Client: The target is the SSB domain of single-stranded DNA-binding protein 1 from Chlorobaculum tepidum: LNKVMLIGHLGNDPERRETASGQSVVNFTLATSEGFKDSSGNLQERTEWHRIVAWGKLADICSQYLKKGRQVYIEGRLQTRSWDDNKTGDKKYATEIVCTDMQMLG

The starting design is a 71-residue minibinder: SLYAELARRARSEADLRRMLKRALRRRVRENGLTAPEGELDALVDHMAPYGEEFDVDDLMDVYVDILRARQ

Co-folded model of the target and the binder:
């Protein structure tokens, strides 16, 4: 099972682009916040930032309706990609969430 | 863009991260807010490798809105 479920706010407007095959794709960021108790017992919050990718019809919907700051529910799967850094030659990694469902909130 | 300007001036990735954190801390302070250092670091970790793909000013604005909503 590979499933991610997030509620958060978009960090930027999704910009639609097309692949060579003509398929729509969009990338955007999502900020999620959660509470925790620190070592002194005080309630604190932590914000995490996620990369979201959507394809096809879902990419079209996301680019048409979503804007920076909008709160959304995102469901998807984790996918890690790697590449060699052009400057250093070091291997780099990025973990993305391939969106399978999106619901606007608020 | 802010990212392009800072990336041009930076002498290393560590220098870029320091410049981004300074800009973020200033943005938070100019809005009358405070932020946990760990959250500043987390956003910088996101901005530094991807700042050419996304407008870092937008990311900072969204973060400020999140902080304000906690108040």
């Amino acid at each position: 099972l590979n499933k991610v479920m997030l509620i958060g706010h978009l960090g930027n407007d999704p910009e639609r682009r097309e692949t060579a095959s003509g398929q729509s794709v969009v990338n955007f960021t999502l900020a999620t916040s959660e509470g925790f108790k620190d070592s002194s017992g005080n309630l604190q919050e932590r914000t995490e930032w996620h990369r979201i990718v959507a394809w096809g019809k879902l990419a079209d919907i996301c680019s048409q309706y979503l804007k920076k700051g909008r709160q959304v529910y995102i469901e998807g799967r984790l996918q890690t990609r790697s590449w060699d850094d052009n400057k250093t030659g070091d291997k780099k990694y990025a973990t993305e969430i391939v969106c399978t469902d999106m619901q606007m909130l608020g | 863009s802010l990212y392009a300007e800072l990336a041009r001036r930076a002498r290393s990735e560590a220098d870029l991260r320091r410049m981004l954190k300074r800009a973020l801390r200033r943005r938070v302070r100019e809005n009358g807010l405070t932020a946990p250092e760990g959250e500043l670091d987390a956003l910088v970790d996101h901005m530094a490798p991807y700042g050419e793909e996304f407008d870092v000013d937008d990311l900072m604005d969204v973060y400020v809105d999140i902080l304000r909503a906690r108040q």

Where does it sit?

Consultant: Its third and fourth helices lie across the target's strands, around Thr29, Thr47, Trp49 and Arg51, and reach Lys68 in a target loop. Every structure and outcome here is computed, with nothing measured in a lab.

Client: The first trial puts arginine in place of Ala42. Would that impair recognition of the target?

Consultant: Yes, predicted recognition suffers. Alanine only grazes target Thr47 and Trp49, and the arginine variant cannot be placed reliably, so contacts offer no explanation. The starting design remains the baseline, our best so far.

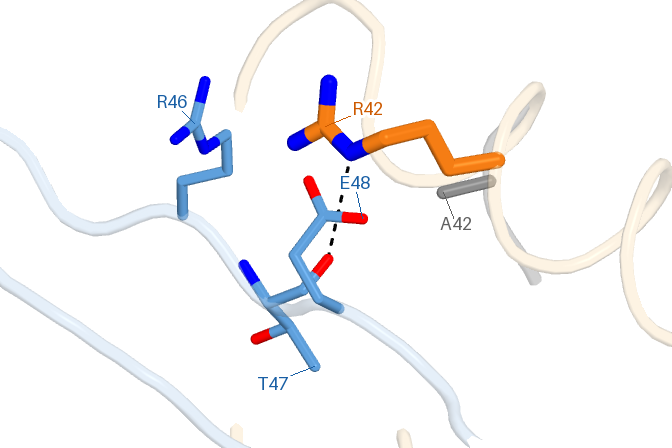
Arginine (orange) in place of binder Ala42 (gray), with target Arg46, Thr47 and Glu48 (blue). Here and below, any dashes link polar atoms that lie close in one sampled model; the text goes by what most predictions agree on, which may be fewer bonds.

Client: Rank leucine in place of Val62 against the baseline.

Consultant: They look equivalent in predicted binding. Valine rests against target Gly11 and Lys68; leucine meets His9 and Trp49 instead. Binder Glu39 also loses contacts while others form, so the changes may cancel. Valine stays.

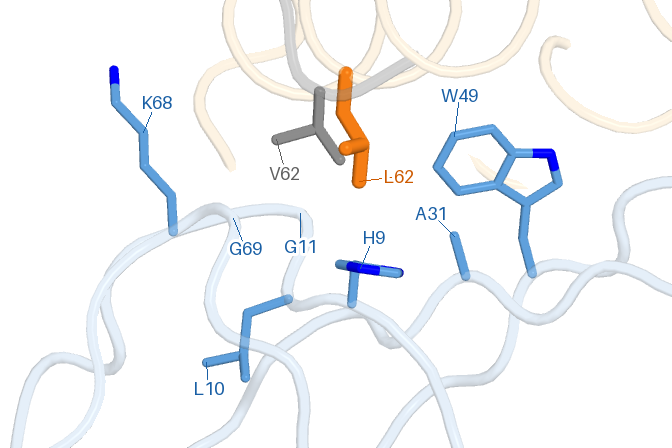
Leucine in place of binder Val62, with target His9, Gly11, Trp49 and Lys68.

Client: Does phenylalanine in place of Tyr63 help or harm?

Consultant: It helps predicted binding slightly and joins the baseline. Both rings lie against target Trp49, suggesting that the ring makes the useful contact and the hydroxyl is dispensable.

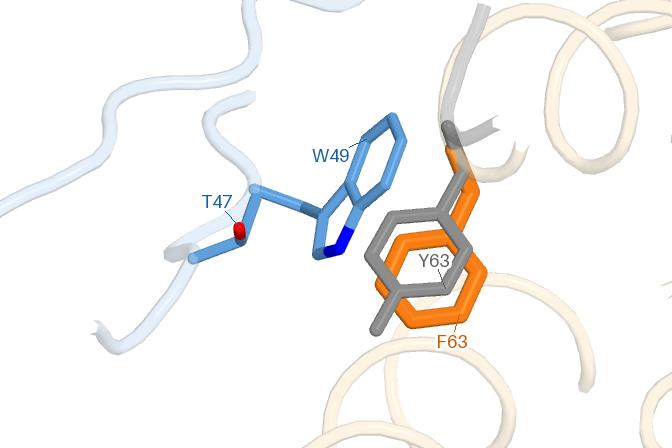
Phenylalanine in place of binder Tyr63, with target Thr47 and Trp49.

Client: On this baseline, what comes of arginine in place of Ala42?

Consultant: A predicted improvement, and it is kept. Reaching farther than alanine, arginine forms a salt bridge with target Glu48, hydrogen-bonds to the Thr47 backbone and leans on Arg46 despite their like charges. These contacts may supply the gain, but they don't explain why the same swap fares worse alongside binder Tyr63.

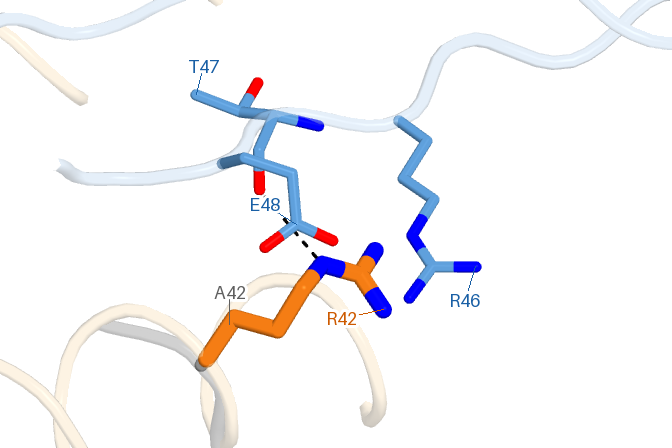
Arginine in place of binder Ala42, with target Arg46, Thr47 and Glu48.

Client: True or false: serine in place of Glu13 would outperform the baseline.

Consultant: False, they are predicted to tie. On the second helix, a salt bridge to target Lys92 becomes a hydrogen bond, so the charge seems unnecessary. Glutamate stays.

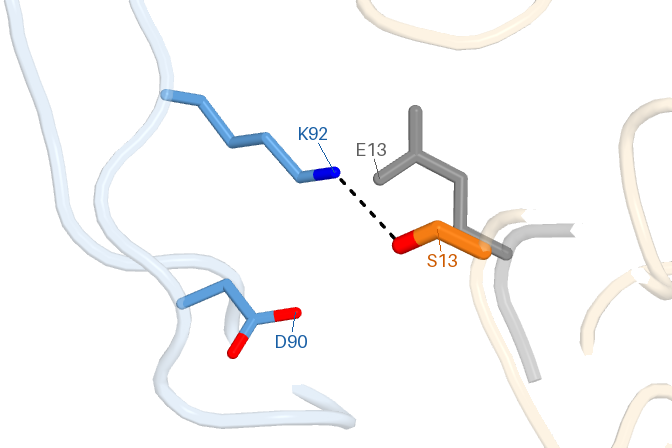
Serine in place of binder Glu13, with target Asp90 and Lys92.

Client: Asparagine in place of Ile66 would impair recognition. True?

Consultant: True, and the predicted loss is large, so isoleucine stays. It sits on the fourth helix, lightly touching target Ala31, Ser33, Thr47 and Trp49. The variant has no dependable modelled arrangement, so the cause is uncertain; a polar amide may disturb nonpolar packing or the helix itself.

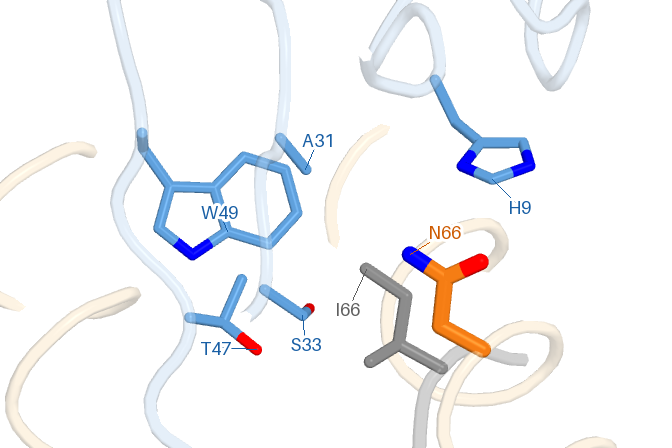
Asparagine in place of binder Ile66, with target Ala31, Ser33, Thr47 and Trp49.

Client: Which binds more strongly, histidine in place of Arg70 or the baseline?

Consultant: Neither, as modelled. Histidine keeps contact with target Glu45 but gives up the hydrogen bond to Thr47, which apparently matters little. Arginine remains.

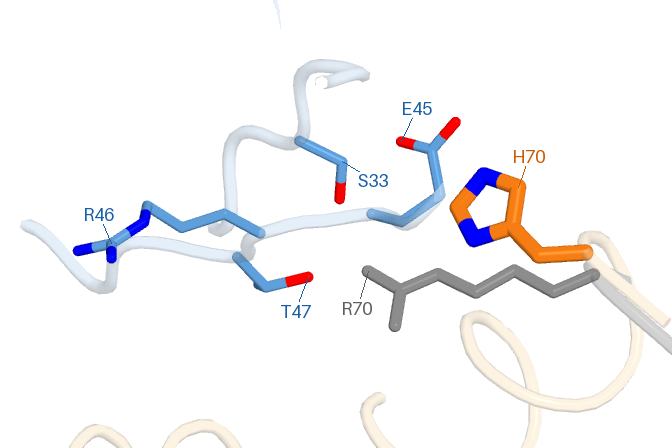
Histidine in place of binder Arg70, with target Glu45 and Thr47.

Client: Tell me plainly whether isoleucine in place of Pro49 helps or harms.

Consultant: It helps predicted binding greatly and enters the baseline. Proline has no consistent target contact, and isoleucine merely brushes target Trp83. However, binder Tyr50 and Glu53 gain hydrogen bonds to target Glu96 and Asn27, respectively, while binder Arg42 loses its salt bridge. Proline lacks the backbone hydrogen that helices use for bonding, so replacing it may settle the third helix and position its neighbours better.

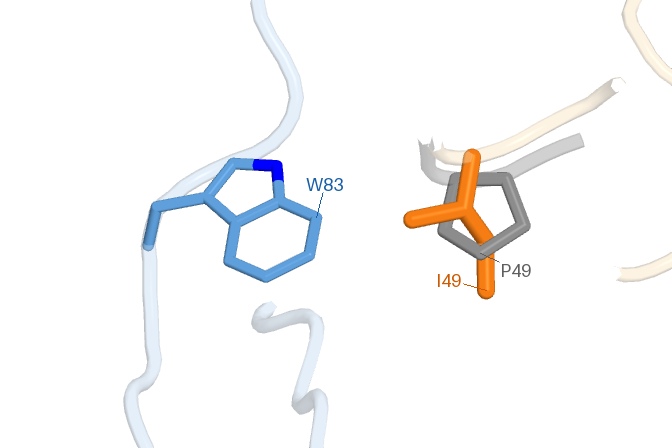
Isoleucine in place of binder Pro49, with target Trp83.

Client: What's the binding outcome of tyrosine in place of His46?

Consultant: No meaningful shift is predicted. Both rings hydrogen-bond to target Thr29 and nestle against Thr29, Trp49 and His50. Tyrosine adds a bond to the target's His50 backbone, perhaps offset by binder Glu53 losing target Asn27. Histidine stays.

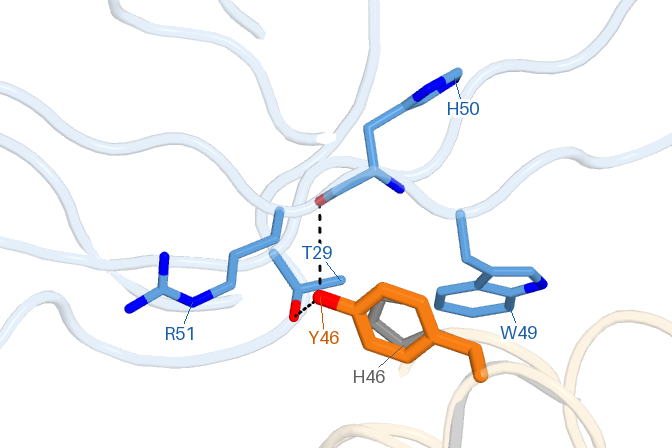
Tyrosine in place of binder His46, with target Thr29, Trp49 and His50.

Client: True or false: aspartate in place of Glu53 would beat the baseline.

Consultant: False, it is expected to underperform, so glutamate stays. Aspartate preserves the salt bridge to target Arg51 but, probably because it is shorter, misses the hydrogen bond to Asn27. Binder Tyr50 also loses its bond to target Glu96.

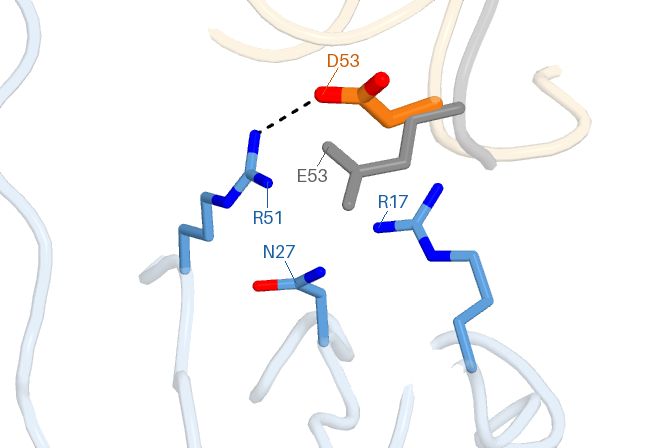
Aspartate in place of binder Glu53, with target Arg17, Asn27 and Arg51.

Client: Would histidine in place of Phe63 impair recognition?

Consultant: Yes, slightly, in the prediction. Histidine still meets target Trp49, but like tyrosine it is more polar than phenylalanine, which may suit that broad aromatic surface less well. Phenylalanine remains.

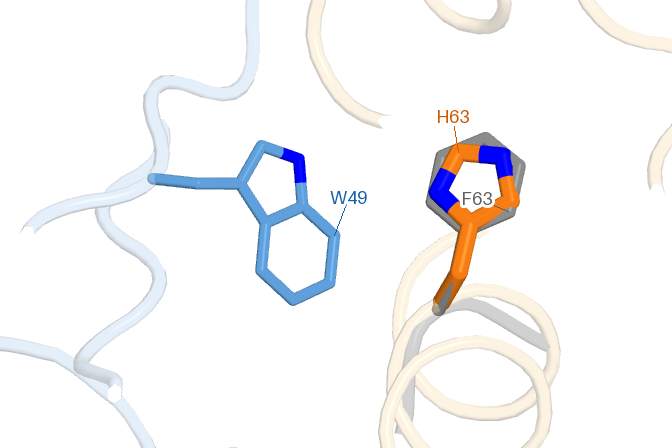
Histidine in place of binder Phe63, with target Trp49.

Client: How does phenylalanine in place of Glu53 rank against the baseline?

Consultant: The baseline is predicted to bind far more strongly, and it stands. The ring only skims target Arg51, losing both that salt bridge and the hydrogen bond to Asn27. Binder Tyr50 and Phe54 lose contacts too. Together with the aspartate trial, this suggests that both charge and reach matter.

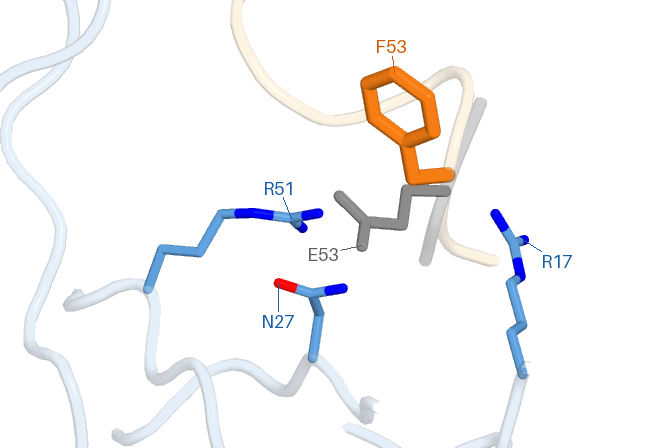
Phenylalanine in place of binder Glu53, with target Arg17, Asn27 and Arg51.

Client: Is arginine in place of Glu13 helpful or harmful?

Consultant: Neither, really, by prediction. Glutamate pairs with target Lys92 but sits near the like-charged Asp85; arginine pairs with Asp85 instead. With both charges available, this patch seems to accommodate either. The baseline is unchanged.

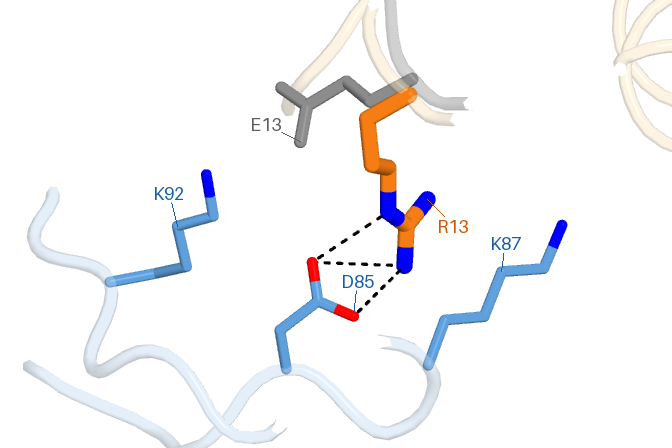
Arginine in place of binder Glu13, with target Asp85, Lys87 and Lys92.

Client: What happens to binding with tyrosine in place of Phe54?

Consultant: A predicted reduction, so phenylalanine stays. From a binder loop, it fits against target Asn12, Asn27, Phe28 and Arg51. Tyrosine keeps only Asn12 of these and adds a hydrogen bond to target Thr29, while binder Tyr50 and Glu53 lose their hydrogen bonds. Accommodating the hydroxyl may pull the ring out of position.

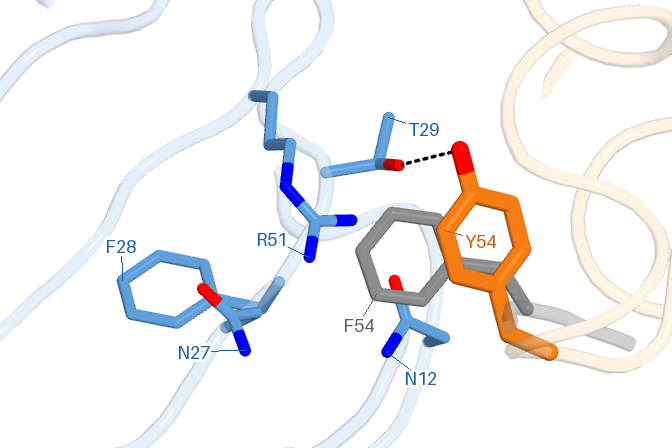
Tyrosine in place of binder Phe54, with target Asn12, Asn27, Phe28, Thr29 and Arg51.

Client: Which design is best overall?

Consultant: The one carrying Arg42, Ile49 and Phe63. Its interface is confidently modelled, and its predicted binding is far better than the starting design's: SLYAELARRARSEADLRRMLKRALRRRVRENGLTAPEGELDRLVDHMAIYGEEFDVDDLMDVFVDILRARQ

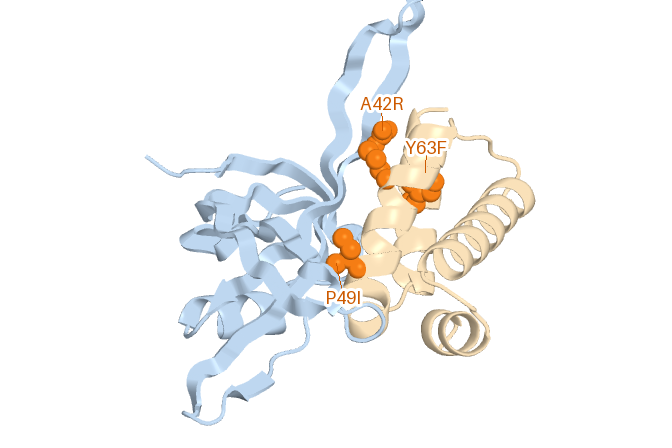
The whole final complex, with the target pale blue, the binder pale orange and the changed side chains as orange spheres.

Client: What does this target want from a binder?

Consultant: The predictions favor a largely nonpolar centre: binder Leu43 and Phe63 against target Trp49, binder Leu59 and Val62 by target Gly11, and binder Phe54 by target Phe28. Binder position 46 suits a hydrogen-bonding ring, and 49 favors isoleucine over proline. Around these, the predictions favor a long acid at 53 for target Asn27 and Arg51 and, with Phe63 present, arginine at 42. Binder Glu39 also meets target Thr47, binder Tyr50 meets target Glu96, and binder Asp58 and Asp61 pair with target Lys68, though these positions, like the leucines, are untested.

Binder positions 13, 62 and 70 tolerate the swaps tried. The predictions argue against shortening the acid at 53 or replacing it with a nonpolar ring, adding a hydroxyl at 54, making the ring at 63 more polar, or putting asparagine at 66, however light that position's contacts look.